User: The target is a transcription elongation factor GreA/GreB C-terminal domain-containing protein: MDKQVLLDDVIAQLEQNVVTLTSAMEKTVDAATNEETVPEHKYDTLALEASYLAHGQAVRLEQVKSDIALLRKMVLNPFSSLDNVRLTAVVEIEDEDEVVSRFFVLPCAGGLTIEEATIKVVTPHSPLGKALIGKSIDDEVVVSIGEKLTHYAIIHLY

The starting design is a 93-residue minibinder: NKIIIDLLEILLGVLKQNQNPNHAEAIKALERLLKELEDGDDIDAEDIIKALKEIEELLDEDDYDYEILYDLVDIIIFLVRILYKRKKRDDDQ

Predicted structure:
Amino acid sequence: MDKQVLLDDVIAQLEQNVVTLTSAMEKTVDAATNEETVPEHKYDTLALEASYLAHGQAVRLEQVKSDIALLRKMVLNPFSSLDNVRLTAVVEIEDEDEVVSRFFVLPCAGGLTIEEATIKVVTPHSPLGKALIGKSIDDEVVVSIGEKLTHYAIIHLY
Amino acid sequence: NKIIIDLLEILLGVLKQNQNPNHAEAIKALERLLKELEDGDDIDAEDIIKALKEIEELLDEDDYDYEILYDLVDIIIFLVRILYKRKKRDDDQ
């Protein structure tokens, strides 16, 4: 497993997310300030509302750009069967139905999928990530997601 | 309507790329909404916003990509309010 390829894919997806959010906001601002809606003797509260949204979106875009910068600086650690789960680990877990899932532990980008959706990013701050940090192979991991309580066993660590 | 459809298609794309099985119902609801809008059905802003809020409730809050999906839904709801609010004012004038 080449974890640098995994990390590069996460970064590429975040860069695409910047493009996606920018495009969505540009469409919103254009619709709110389009020439067909030129104000006719009053200040359009819709343009002010679009301004408010643009500010919030700019804050979120800066968050994503900061996450990209953080990931570009990361050092990937090798893991052995004796190590505990921590940042940069790839963890394989098995649920009660013997379904195996793989997660890449990163400080951000939670929920992104890589390797044709066979690996998901998990952060230490998510319910699953909190339950995984510090665990080792064969440890039981119990996670509450919504009303569902799920039991996992850690079976591999890379 | 075109702009709303474009943004809904962006949201659908992100949901499908995510491939979270807990989002299957949200994907189906979004596809139904897109079809209604594309077929030119007479659907008002309140119905669109209600559908979007239902889709938002179907997002798995413990999903690892929840923040970007939630942000996209909020952007679309805000745009629907802006466009339909403006349309009503123009029609009344």

Where do they meet?

Advisor: Mainly along the target's helices, including Ala24, Thr28, Ala31, Leu53 and Arg60, and at the loop around Gly111. The binder uses helices 1 and 4 and nearby loops. All structures and binding outcomes here are computed from models, not measured.

User: In binder helix 4, Leu72 grazes target Leu21 and Ala24, and Leu79 packs on Thr28. Is predicted binding lower or higher after L72M and L79K?

Advisor: Lower, so the starting design remains the parent. The mutant has no reliable pose, leaving its contacts unknown. A charge at a packing position may be costly, but this pair cannot separate the mutations.

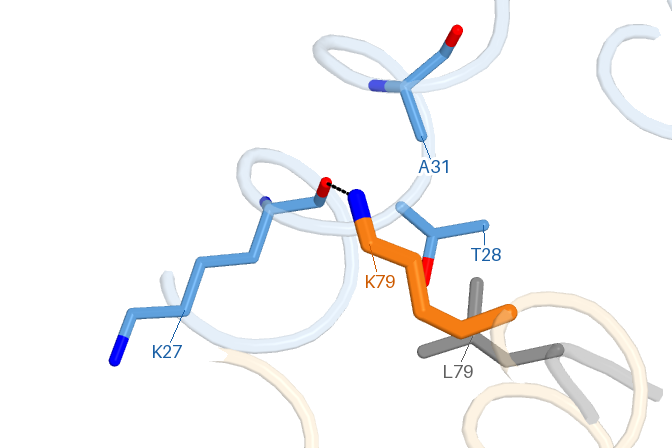
L79K near target Lys27, Thr28 and Ala31, with the old side chain gray, the new one orange and target residues blue. The close-ups each come from a single predicted structure, whose polar contacts are dashed; the description keeps to bonds found in a majority of the models.

User: Binder Asp6 salt-bridges target Lys27, and Arg86 hydrogen-bonds to Thr37 and the Ala31 and Ala32 backbone. Is D6Q with R86I a predicted improvement or regression?

Advisor: Neither; it performs on par, and the parent stays. Gln6 only brushes target Lys27, while Ile86 packs on Thr37. New hydrogen bonds from binder Tyr64 and Asp65 may offset those lost.

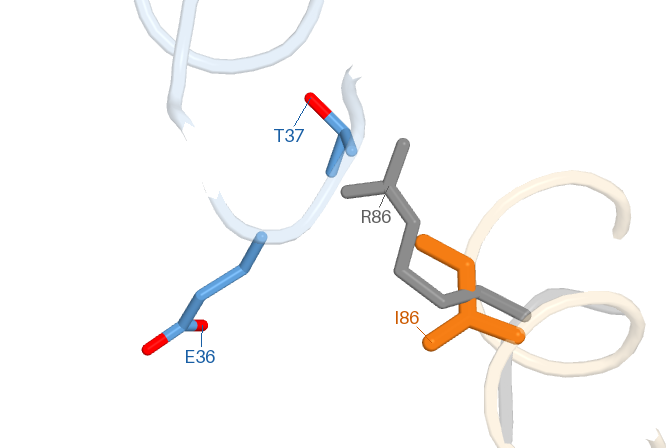
R86I near target Glu36 and Thr37, with the old binder overlaid on the new pose.

User: Binder Ile75 lightly touches target Leu21, Ala24, Thr28 and Leu53. Would I75M give a stronger or weaker predicted binder?

Advisor: Stronger, and it becomes the parent. Met75 packs on target Ala24, Thr28 and Gln57. Its longer, flexible side chain probably fills space that branched isoleucine cannot reach.

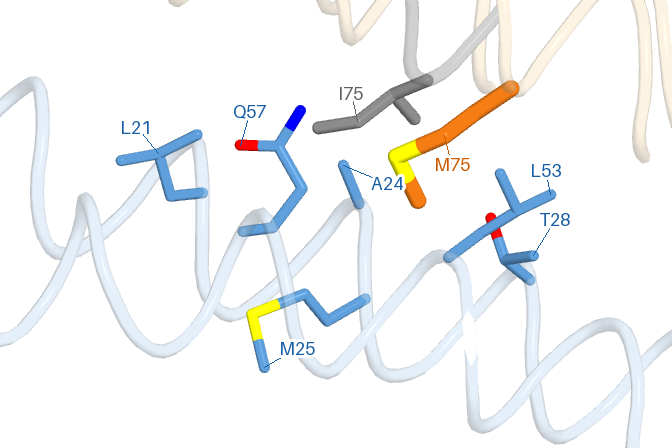
I75M among target Leu21, Ala24, Met25, Thr28, Leu53 and Gln57.

User: Binder Leu79 now packs on target Thr28 and Ala31. Is predicted binding lower or higher after L79K alone?

Advisor: Much lower, with no dependable pose, so Leu79 stays. Lysine probably pays to shed water against a small, uncharged patch that offers no partner for its charge.

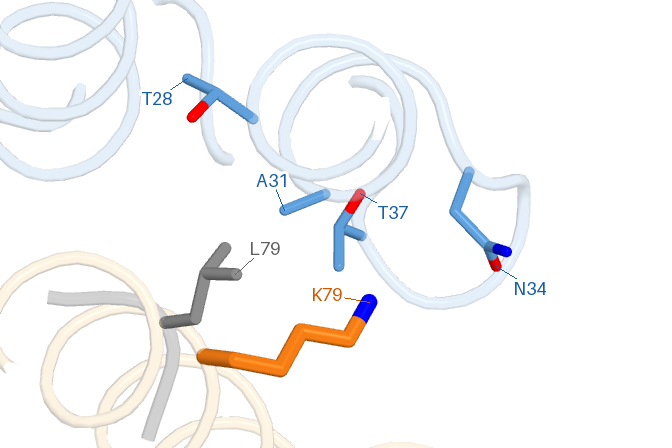
L79K near target Thr28, Ala31, Asn34 and Thr37.

User: Binder Leu72 just reaches target Ala24. Is L72W a predicted improvement or regression?

Advisor: Neither, and the parent is unchanged. Trp72 packs on target Ala24, as does binder Ile10, but binder Glu67 loses its salt bridge to target Arg60. The extra bulk seems to trade one contact for another.

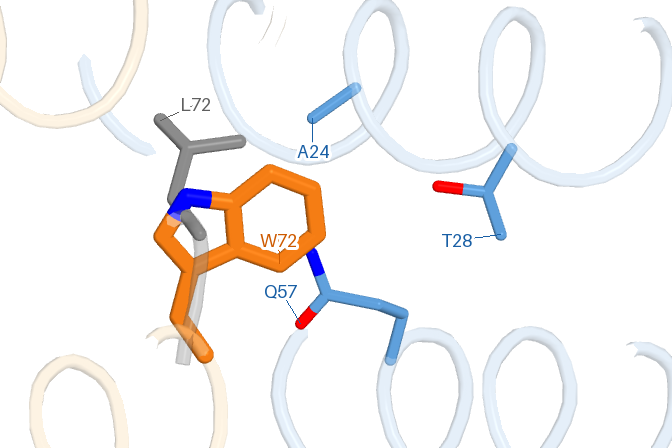
L72W near target Ala24, Thr28 and Gln57.

User: Binder Gln17 packs on target Gln13 and Gln16 and hydrogen-bonds to the Gln13 backbone. Binder Lys88 has no lasting contact. Would Q17R with K88E be predicted stronger or weaker?

Advisor: Stronger, and both carry forward. Arg17 packs on target Gln16 and hydrogen-bonds to target Asn17, which binder Asp65 now also engages. Glu88 makes no regular contact. Arginine's reach may suit this polar patch, though the charge reversal at 88 could also contribute.

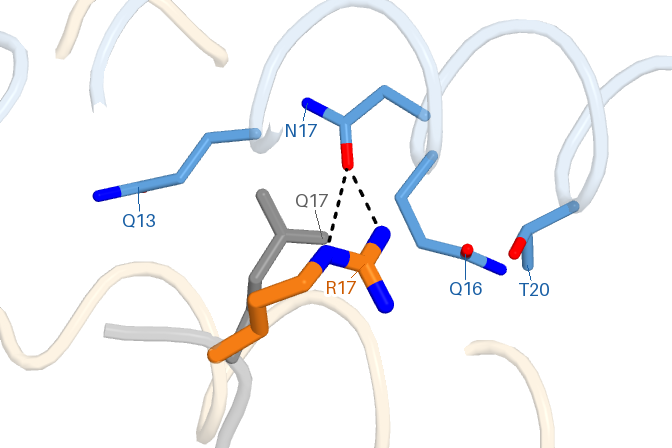
Q17R near target Gln13, Gln16, Asn17 and Thr20.

User: Asp63, in a binder loop, skims target Gly110 and Gly111. Is predicted binding lower or higher after D63L?

Advisor: Lower, so Asp63 stays. The pose shifts: Leu63 packs on target Ile145 and forms a backbone hydrogen bond with Leu128, while binder Ile10, Arg17 and Tyr64 lose packing on the target's helices. The leucine may draw the binder toward a competing hydrophobic patch.

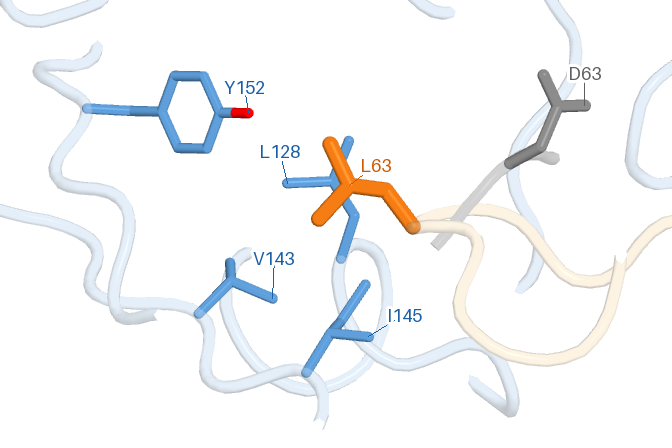
D63L near target Leu128, Val143, Ile145 and Tyr152, with the old binder overlaid on the new pose.

User: Late in binder helix 4, Lys85 has no persistent contact and Arg89 grazes target His41. Is K85A with R89Y a predicted improvement or regression?

Advisor: A regression, and neither is kept. Tyr89 packs on target Pro39 and His41, and Ala85 brushes Pro39 and Lys42. These added contacts do not explain the decline.

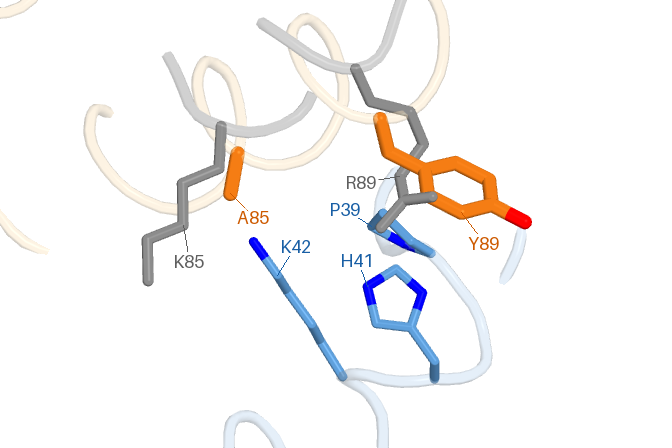
R89Y and K85A near target Pro39, His41 and Lys42.

User: Binder Ile3 packs on target Lys27, Asp65 hydrogen-bonds to Asn17, and Ile68 packs on Leu21 and Arg60. Would I3V, D65N and I68L together be predicted stronger or weaker?

Advisor: Much stronger, giving a new parent. Val3 packs on target Ala31, and Asn65 keeps the bond to Asn17. Leu68 retains isoleucine's contacts and adds Leu61, plus a backbone hydrogen bond to Gln57. Binder Tyr64 gains a backbone bond with target Gly111. Leucine's shape may fit between the target's helices better, but the three mutations share the credit.

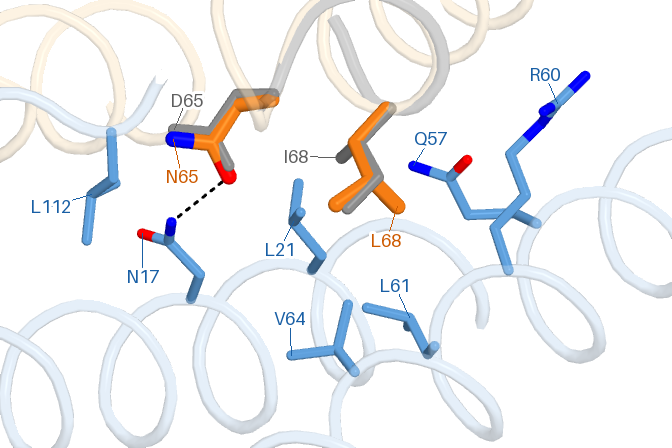
I68L and D65N near target Asn17, Leu21, Gln57, Arg60, Leu61 and Val64.

User: Binder Asn18 makes a backbone hydrogen bond to target Thr113, and Ile82 packs on Ala32 and Leu46. Is predicted binding lower or higher after N18S and I82L?

Advisor: Far lower, so both are dropped. Ser18 keeps the bond. Leu82 still meets target Ala32 but exchanges Leu46 for Thr37 and Val38, while binder Leu68 and Asp71 lose packing on target Leu61 and Arg60. The altered branching may unseat helix 4, though N18S cannot be excluded.

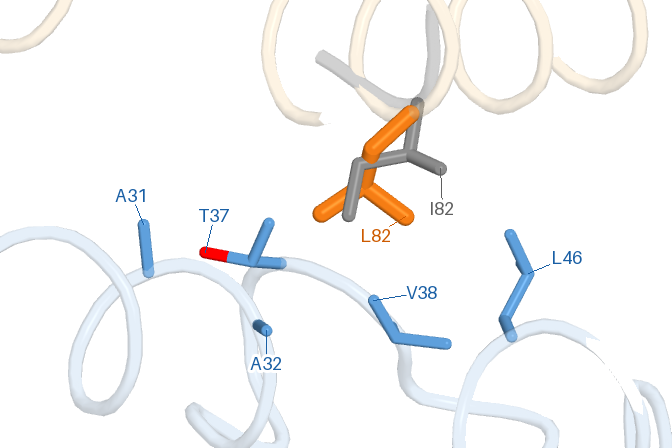
I82L near target Ala31, Ala32, Thr37, Val38 and Leu46.

User: Binder loop residue Asn20 also makes a backbone hydrogen bond to target Thr113. Is N20S a predicted improvement or regression?

Advisor: A regression, so Asn20 stays. Ser20 has no consistent contact, binder Asn18 loses its bond too, and Ile10 comes off target Thr20 and Ala24. Asparagine may hold the loop in a shape that seats helix 1.

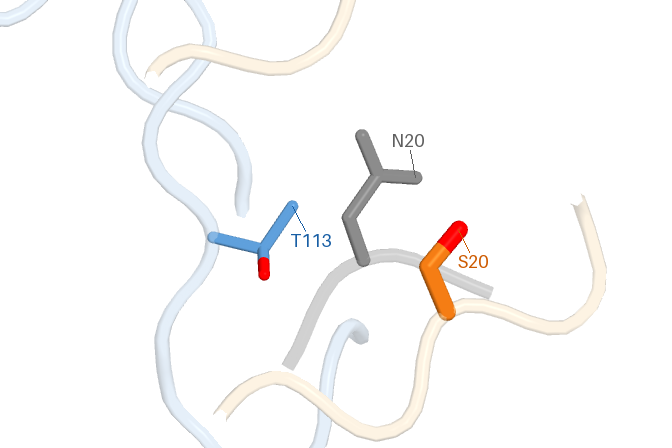
N20S near target Thr113.

User: Glu36 in binder helix 2 has no regular target contact, and Leu72 now packs on target Leu21. Would E36Q with L72Q be predicted stronger or weaker?

Advisor: Stronger, and this becomes the parent. Gln36 stays clear of the target, and Gln72 still packs on Leu21. Binder Met75 gains target Met25 and Leu79 gains Ala32, although Asp6 loses its salt bridge. Glutamine may let helix 4 settle closer, but removing the charge at 36 could also matter.

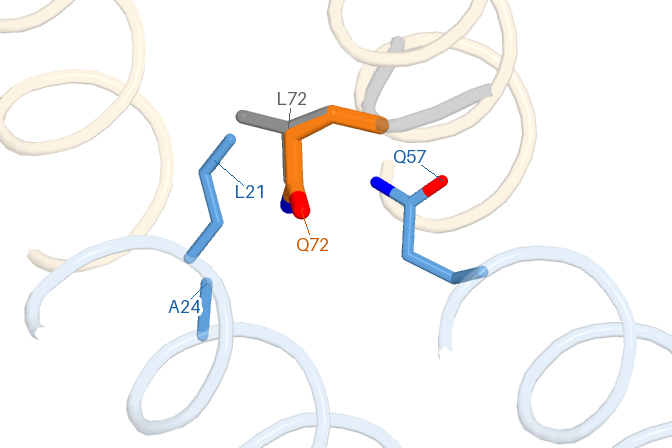
L72Q near target Leu21, Ala24 and Gln57.

User: Binder Gln72 rests on target Leu21, and Leu83 just touches Thr37. Is predicted binding lower or higher after Q72I and L83I?

Advisor: Much lower, and the parent stands. Ile72 only skims target Thr20 and Ala24, and Ile83 has no lasting contact. Binder Ile10 and Val14 lose packing, although the Asp6 salt bridge returns. Branching next to the backbone, at either position, may disturb how the helices sit.

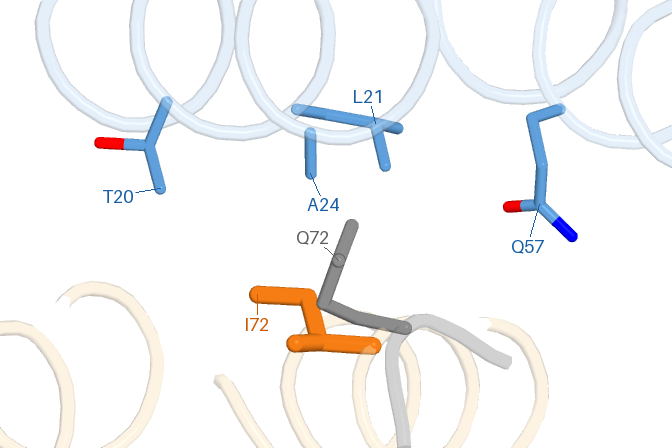
Q72I near target Thr20, Leu21, Ala24 and Gln57.

User: Binder Tyr64 packs on target Leu14, Val64 and Ala109 through Leu112, and hydrogen-bonds to Asp67. Binder Leu68 packs on target Leu21, Arg60 and Leu61, and Arg89 grazes Pro39. Are Y64H, L68Q and R89L together a predicted improvement or regression?

Advisor: A large regression, with no trustworthy pose, so none is kept. Histidine is shorter than tyrosine and glutamine more polar than leucine, so two neighboring anchors probably weaken at once. No single mutation can be blamed.

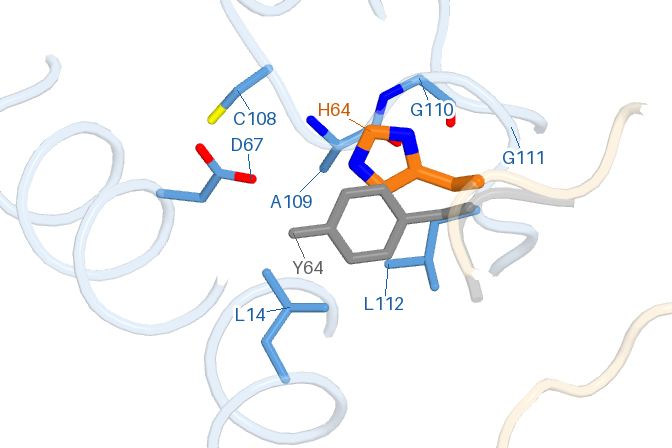
Y64H near target Leu14, Asp67 and Cys108 through Leu112, with the mutant overlaid on the parent's pose.

User: Binder Asn20 now only brushes target Thr113, and Arg86 hydrogen-bonds to the Thr37 backbone. Would N20P with R86K be predicted stronger or weaker?

Advisor: Far weaker, and both are discarded. Neither new residue holds a contact, and binder Ile10, Val14 and Pro21 lose packing. Since serine at 20 also loosens helix 1, losing asparagine is a plausible cause, though the shorter reach of Lys86 may contribute.

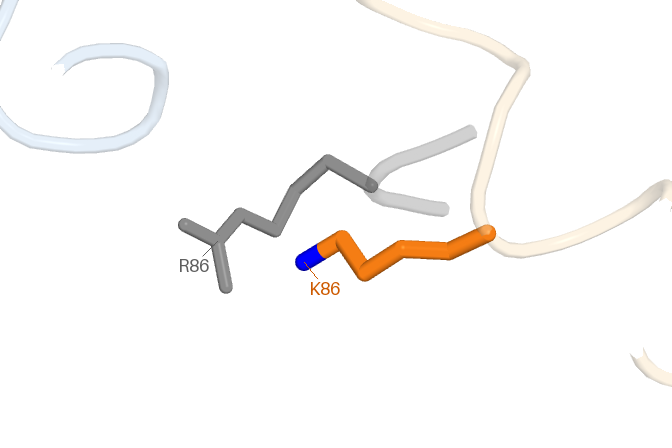
R86K, with the old binder overlaid on the new pose.

User: Binder Ile10 packs on target Thr20, Ala24 and Lys27, Glu67 salt-bridges Arg60, and Leu79 packs on Ala31 and Ala32. Is predicted binding lower or higher after I10V, E67S and L79K?

Advisor: Much lower, and no reliable pose emerges, so the parent stays. L79K is very damaging alone and could suffice, though shortening residues 10 and 67 may cost packing and a salt bridge.

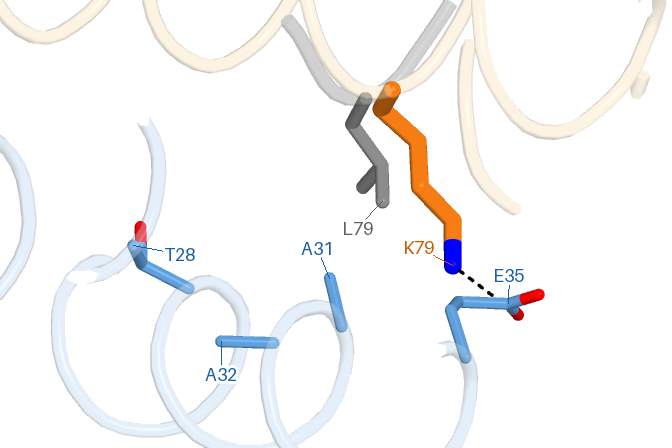
L79K near target Thr28, Ala31, Ala32 and Glu35.

User: Which design is best overall?

Advisor: The one carrying I3V, Q17R, E36Q, D65N, I68L, L72Q, I75M and K88E, which has a confidently modelled interface and is predicted to bind far better than the start: NKVIIDLLEILLGVLKRNQNPNHAEAIKALERLLKQLEDGDDIDAEDIIKALKEIEELLDEDDYNYELLYDQVDMIIFLVRILYKRKERDDDQ

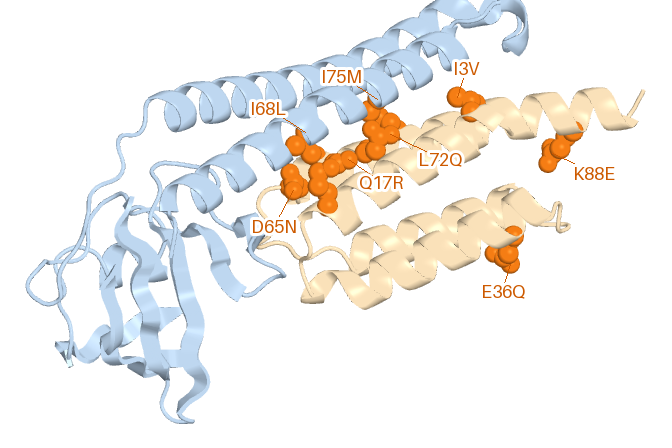
The final complex, with the target pale blue, the binder pale orange and side chains that differ from the start as orange spheres.

User: What does this target want from a binder?

Advisor: The predictions favor a hydrophobic stripe along binder helix 4: leucine at 68 against target Leu21 and Leu61, flexible methionine at 75 over Met25 and Thr28, and Phe78, Leu79 and Ile82 around Ala32. Binder Tyr64 supplies a large ring against the target's Gly111 loop and a hydrogen bond to Asp67, while Val3, Leu7, Ile10 and Val14 add packing from helix 1.

Around that core, the modelled interface has binder Glu67 and Asp71 pairing with target Arg60, and binder Arg17 and Asn65 bonding to target Asn17. Glutamine is accommodated at binder position 72, where tryptophan brings no gain, and asparagine is preferred at 20.

The clearest things to avoid are lysine at 79, leucine at 63 and serine at 20. Combinations that shrink Tyr64 and make 68 polar, or that put leucine at 82 or isoleucine at 72, also fare poorly in the predictions, though those mutations are never tested alone.